User: The target is a DUF1353 domain-containing protein from unclassified Caudoviricetes.

Target sequence: MSEFVFAKPKVEFDYTNGTMVLLEDYVTPECTVPKGFRSNGASTGRALQSFYPSFHTYLPAALVHDYMYATGMWSREEADKLFKYNMEVRLKLSWRYYQLMYVAVRVGGESHYKGKK

Starting nanobody, numbered sequentially along the chain: QLQLVETGGGLVKPGGSLRLSCVVSGFDIYTLRMAWVRQAPGKELEWVSSILRFMGSTYYEDSVKGRFTISTDNAKNTLYLQMSSLKPEDTAVYYCARVLSGGAGSVDGLTHWGQGTQVTVSS

The predicted pose of the binder on its target:
Amino acid sequence: MSEFVFAKPKVEFDYTNGTMVLLEDYVTPECTVPKGFRSNGASTGRALQSFYPSFHTYLPAALVHDYMYATGMWSREEADKLFKYNMEVRLKLSWRYYQLMYVAVRVGGESHYKGKK
Amino acid sequence: QLQLVETGGGLVKPGGSLRLSCVVSGFDIYTLRMAWVRQAPGKELEWVSSILRFMGSTYYEDSVKGRFTISTDNAKNTLYLQMSSLKPEDTAVYYCARVLSGGAGSVDGLTHWGQGTQVTVSS
């Protein structure tokens, strides 16, 4: 079974707005996040970054999740479960981290989701 | 590179059965939203069924519910459509496809599809 491995996303940070902008298309099996996509980490919560300061380790999962929320291409539940899968299986983050992040988006993510609820 | 190859089409009498297969290479289909779509001669492309195995979700167009079953074999990275109680109206070229947008009933958002396999239901 071949395993997908995330490439490092190429982003530019706008420190004055607290946003990041994708500098080239970011391709994953489930979607392509287009060049120019802007994310402020809203769907994952900026407060949670204080519990896991190595932001780059989960950035691939967060980008996909933010894009799915912004476009509504998957339901919120589908996007949230993929977020957990990406962190657990593809990025191999610790159980405490991916469970905390998953719970955070399940509890606090609805207001950020732009698709049909 | 995502590639899809359909097989299993053929000529069958009304009331008969066929199983279509779609071998997928390039990505694990477990997290992909996959669909069967069809196009009868002179008609528009029609969504038939979709699956997101990761969520355990299957969806069917109303006219095929109870007759068609979509499934996957993740070990073989293969999508199936088991068709039974076939009718002349089911005659079409069947394609497997990857779907980017969520939800059942849409042919919008197809990004990859195979060459198709012909199903002919005739006396």

Expert: All structures and binding effects here are model predictions, so experiments might show something different.

User: What does T31H+L32Y do in the binder's CDR1?

Expert: The pair is predicted to be strongly deleterious. In the starting design, T31 hydrogen-bonds to target E30 and R90 and nestles against L82 and Y85, while binder L32 rests on target P29. The variant has no reliable placement. Two larger rings may crowd this patch, though their effects cannot be separated. The start remains the template, the design on which substitutions are made.

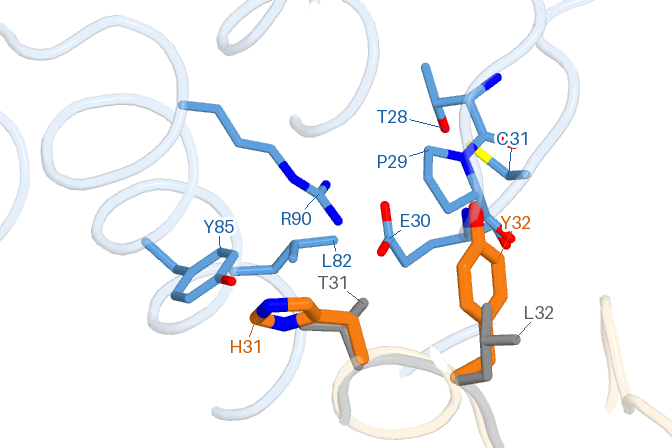
T31H+L32Y laid onto the template's pose near target P29, E30 and R90, with old side chains gray, new ones orange and target residues blue. These views use one predicted model apiece and draw its polar contacts as dashes; the text counts only contacts that most of the models share.

User: What about Y30F+L100I, in CDR1 and CDR3?

Expert: This variant is predicted to be neutral and is not kept. F30 lies against target Y85 as Y30 does, suggesting that the hydroxyl is dispensable. Binder I100, like L100, only grazes target E30, M73 and W74.

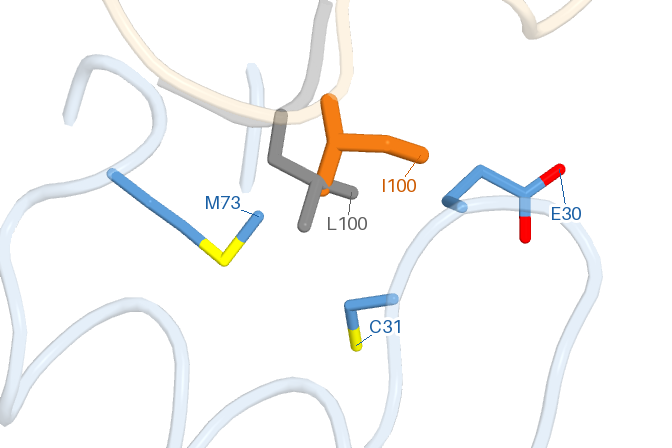
L100I beside target E30, C31 and M73.

User: And F54V in CDR2?

Expert: It is predicted to be strongly deleterious. Binder F54 covers the target's helical residues K81, L82 and Y85, whereas the variant finds no dependable binding position. The short, branched valine may be unable to reach that surface.

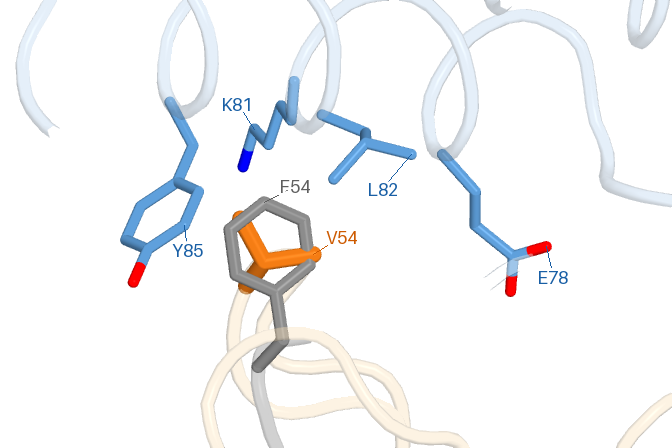
F54V with target K81, L82 and Y85.

User: How does L32Y+G102Y, in CDR1 and CDR3, fare?

Expert: A strongly deleterious effect is predicted. Binder L32 touches target P29, and binder G102 has no consistent partner. With both tyrosines, the arrangement of the complex is uncertain. L32Y appears in two poor variants, which casts suspicion on it without isolating it.

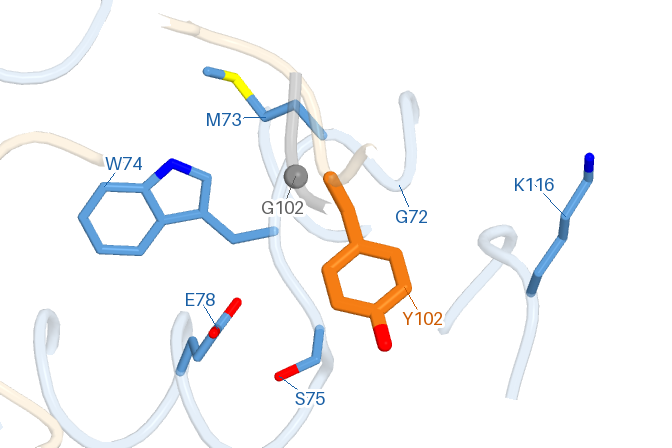
G102Y near target M73, W74 and E78.

User: What happens with T31I+L100E?

Expert: The combination is predicted to be strongly deleterious, and its contacts cannot be trusted. Isoleucine lacks the hydroxyl that suits T31 to target E30 and R90, while glutamate at binder position 100 could put like charge near target E30. Either might be responsible.

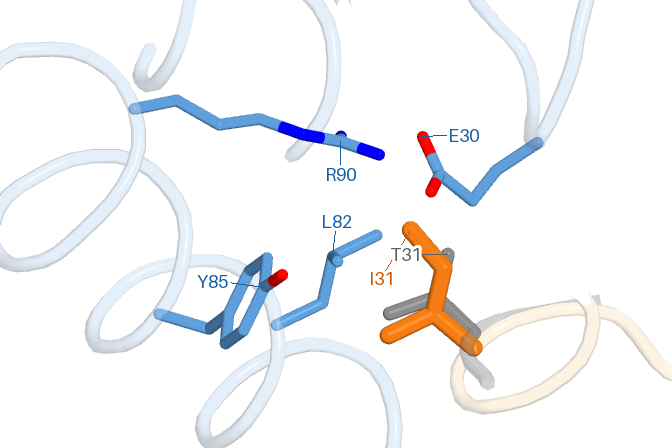
T31I among target E30, L82, Y85 and R90.

User: And L100P alone?

Expert: This substitution is predicted to be beneficial and enters the template. Where L100 makes only glancing contacts, P100 forms a backbone hydrogen bond to target W74. Proline restricts the backbone, so it may hold CDR3 in a suitable shape.

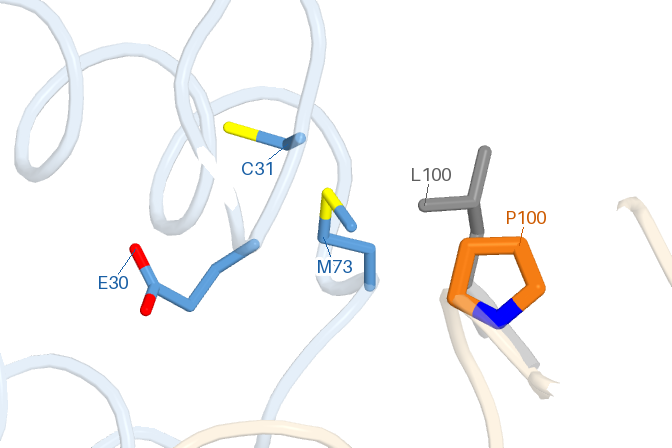
L100P beside target E30, C31 and M73.

User: What does R33K do in CDR1?

Expert: On this template it is predicted to be deleterious, so R33 stays. Lysine preserves the salt bridge to target E78 and adds contact with target W74. These contacts do not explain the decline.

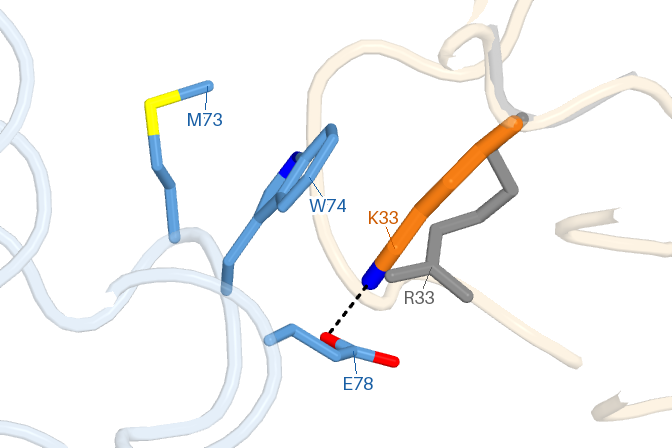
R33K with target M73, W74 and E78.

User: How about Y30L?

Expert: Leucine here is predicted to be strongly deleterious. The template sets Y30 against target Y85, but the variant cannot be placed with confidence. Since phenylalanine appears tolerated, a flat aromatic ring may matter more than hydrophobicity alone.

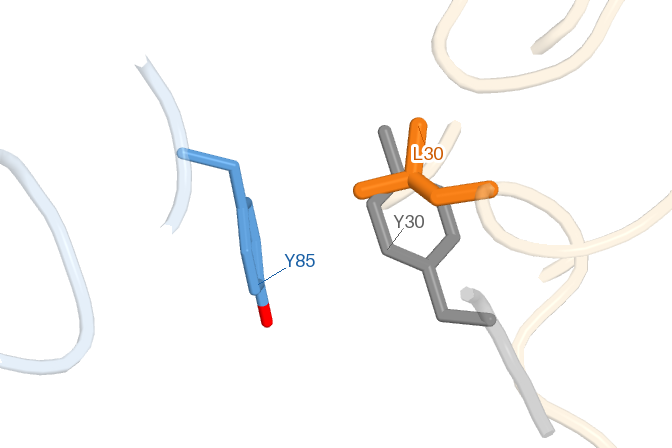
Y30L beside target Y85.

User: What comes of L52T+M55D in CDR2?

Expert: Together they are predicted to be strongly deleterious. Binder L52 leans on target W74 and E78, and binder M55 lies along target E77, E78 and K81. No clear binding mode remains. Both substitutions remove nonpolar surface, and aspartate may also be repelled by the two glutamates.

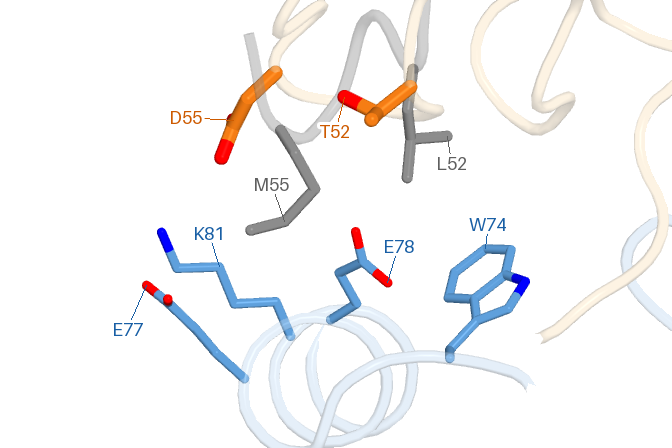
L52T+M55D laid onto the template's pose near target W74, E77, E78 and K81.

User: And L52H by itself?

Expert: It is predicted to be strongly deleterious, with no reliable fit to the target. A polar, rigid imidazole probably makes a poor substitute for leucine against target W74 and the carbon stem of E78.

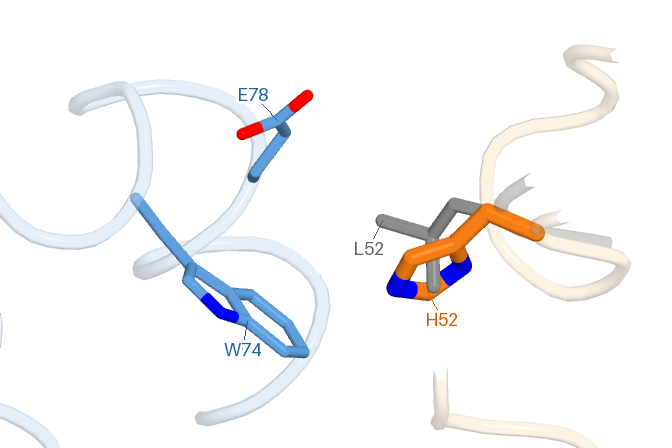
L52H with target W74 and E78.

User: What does F54L do?

Expert: The change is predicted to be beneficial and joins P100 in the template. In the preceding template, F54 meets target W74, K81 and L82, whereas L54 meets K81, L82 and Y85. Leucine may fit the helix more comfortably than phenylalanine while offering reach that valine lacks.

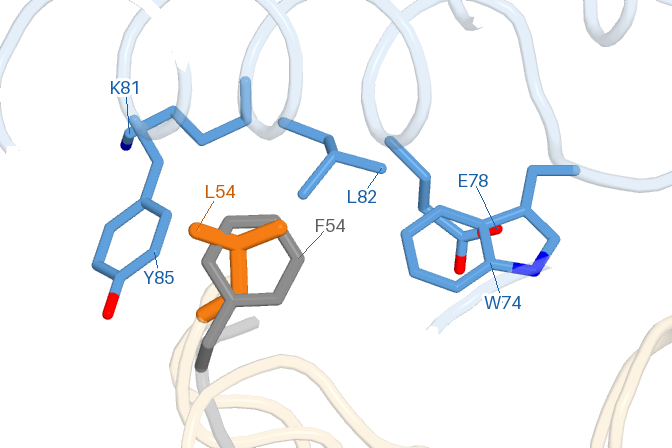
F54L among target W74, K81, L82 and Y85.

User: What about its neighbor, with M55Y?

Expert: That is predicted to be deleterious. Tyrosine keeps methionine's contacts with target E77 and E78 but loses K81. A flexible chain may follow this helical surface better than a stiff ring, and M55 stays.

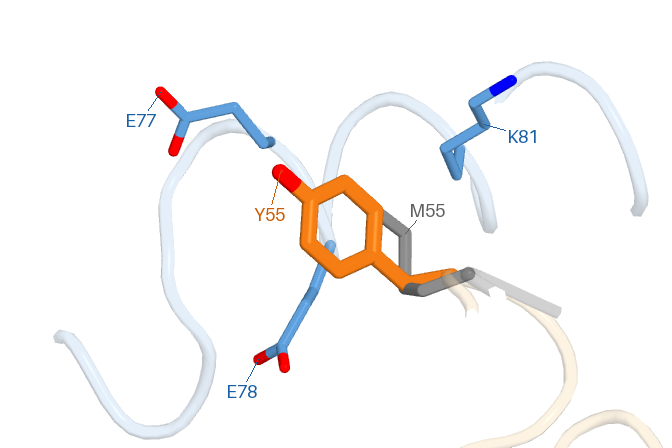
M55Y beside target E77, E78 and K81.

User: How does Y30Q fare?

Expert: A strongly deleterious effect is predicted, and the binder's position becomes uncertain. Glutamine offers hydrogen bonding but no aromatic face for target Y85, which again suggests that the ring is what counts.

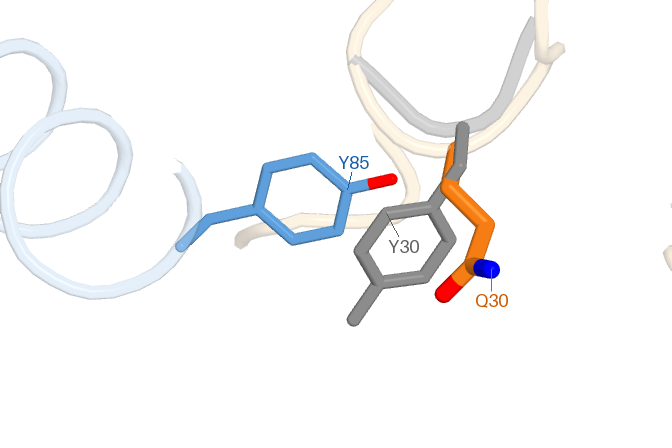
Y30Q next to target Y85.

User: And Y30K+L52I?

Expert: This pair is predicted to be strongly deleterious. The template's Y30 and L52 touch target Y85 and E78, respectively, while the variant has no settled orientation. Losing the ring could be enough to account for this, so L52I cannot be judged separately.

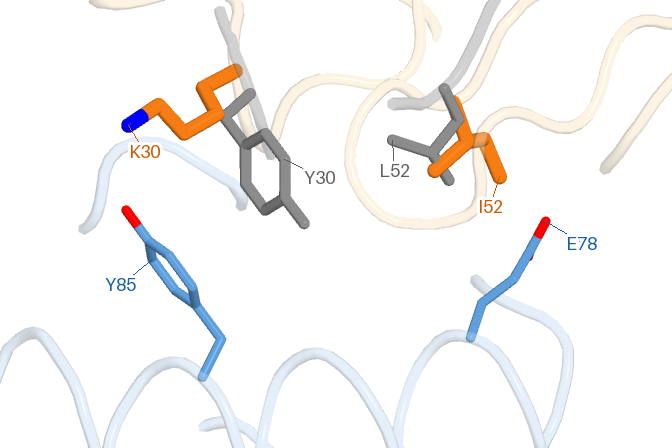
Y30K+L52I with target E78 and Y85.

User: What about Y30I?

Expert: Isoleucine is also predicted to be strongly deleterious, leaving no trustworthy complex. Like leucine, it is hydrophobic yet apparently cannot replace a ring against target Y85.

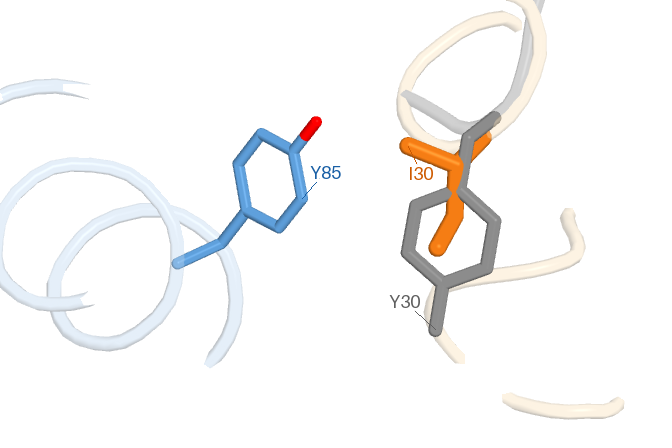
Y30I near target Y85.

User: What does S101I do in CDR3?

Expert: It is predicted to be strongly deleterious. S101 touches target M73, whereas I101 touches W74. Binder D28 gains a hydrogen bond to target Y85, but binder L32, L52 and L54 lose their respective contacts with target P29, E78 and Y85. The extra bulk may shift the whole binder at the expense of distant packing.

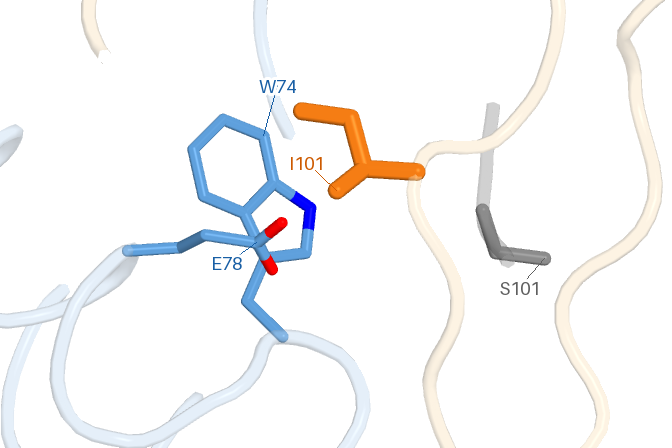
S101I near target W74 and E78, with the old binder laid onto the new pose.

User: How about D28S+P100L, in CDR1 and CDR3?

Expert: The pair is predicted to be beneficial, and both are carried forward. D28 brushes target M1, S2 and Y85, while S28 brushes only M1. The restored L100 sits more firmly against target M73 than proline does, although binder R98 loses a hydrogen bond to the backbone of target E30. Neither substitution can take the credit alone, especially as proline is favored over leucine on the starting template.

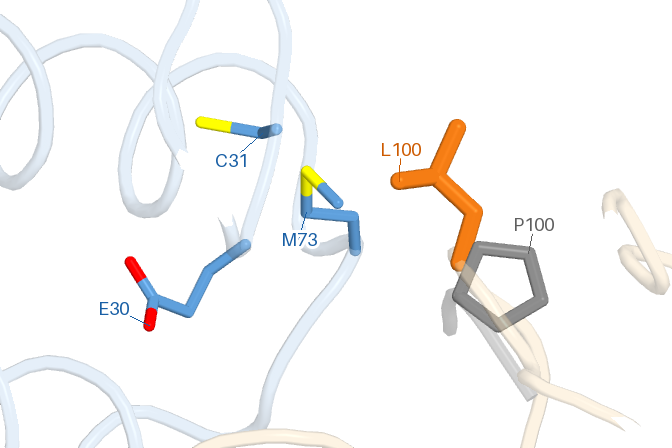
P100L beside target E30, C31 and M73.

User: And L32H+R33V?

Expert: This variant is predicted to be strongly deleterious and cannot be docked convincingly. Valine cannot form R33's salt bridge to target E78, and histidine puts a polar ring where L32 meets target P29. Either loss could matter.

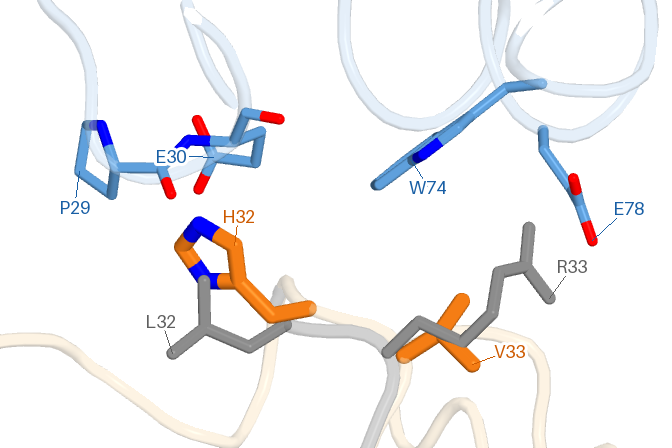
L32H+R33V laid onto the template's pose near target P29, E30, W74 and E78.

User: What does R33K do on the current template?

Expert: Here it is predicted to be beneficial and is kept. Lysine again preserves the salt bridge to target E78 and adds contact with W74, but now binder G102 also gains a backbone-to-backbone hydrogen bond with target M73. Since the earlier R33K variant, the template has acquired D28S, F54L and P100L, which may let CDR3 settle differently beside the lysine.

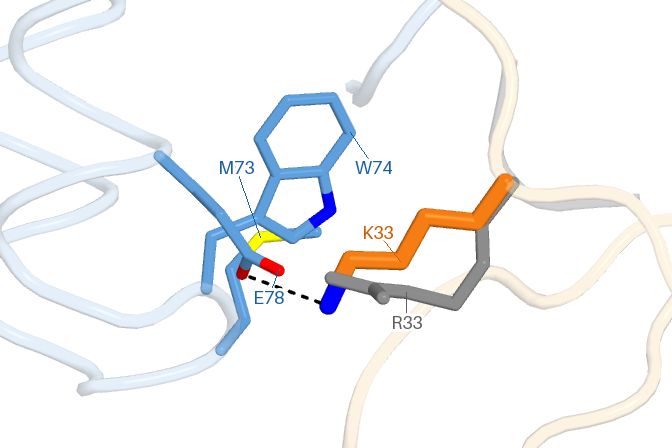
R33K beside target M73, W74 and E78.

User: Which design is best overall?

Expert: The top variant carries D28S+R33K+F54L, a combination predicted to be strongly beneficial relative to the start, with a confidently modelled interface.

Its sequence: QLQLVETGGGLVKPGGSLRLSCVVSGFSIYTLKMAWVRQAPGKELEWVSSILRLMGSTYYEDSVKGRFTISTDNAKNTLYLQMSSLKPEDTAVYYCARVLSGGAGSVDGLTHWGQGTQVTVSS

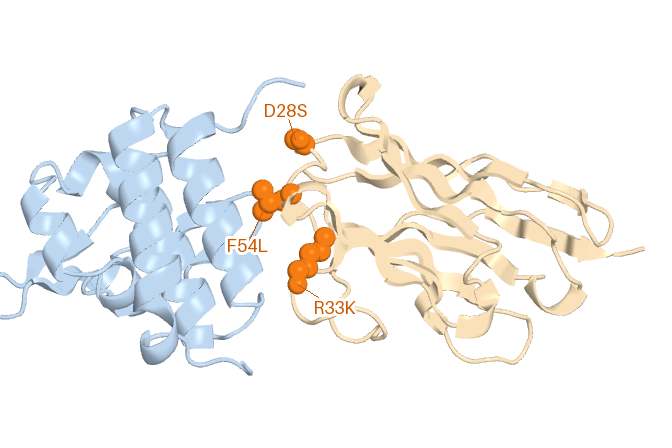
The whole complex, with the target pale blue, the binder pale orange and side chains that differ from the start as orange spheres.

User: What does this target want from a binder?

Expert: In CDR1, the predictions favor an aromatic ring at position 30 against target Y85, threonine at 31 to hydrogen-bond with target E30 and R90, and nonpolar F27 and L32 around target P29. A positive charge at binder position 33 pairs with target E78, with the choice of lysine or arginine depending on the surrounding sequence.

In CDR2, they favor leucines at 52 and 54 and methionine at 55, covering target W74 and the helical face from E77 to Y85. In CDR3, R98 hydrogen-bonds to the backbone of target P29 and E30, while binder L100 and the small S101 and G102 fit against target M73 and W74, partly through backbone hydrogen bonds.

The predictions argue against losing the ring at binder position 30, and against histidine at 52, valine at 54, tyrosine at 55 or isoleucine at 101. Replacing T31 or L32 and placing acidic side chains near the target's glutamates also look unfavorable, though that evidence comes only from paired substitutions.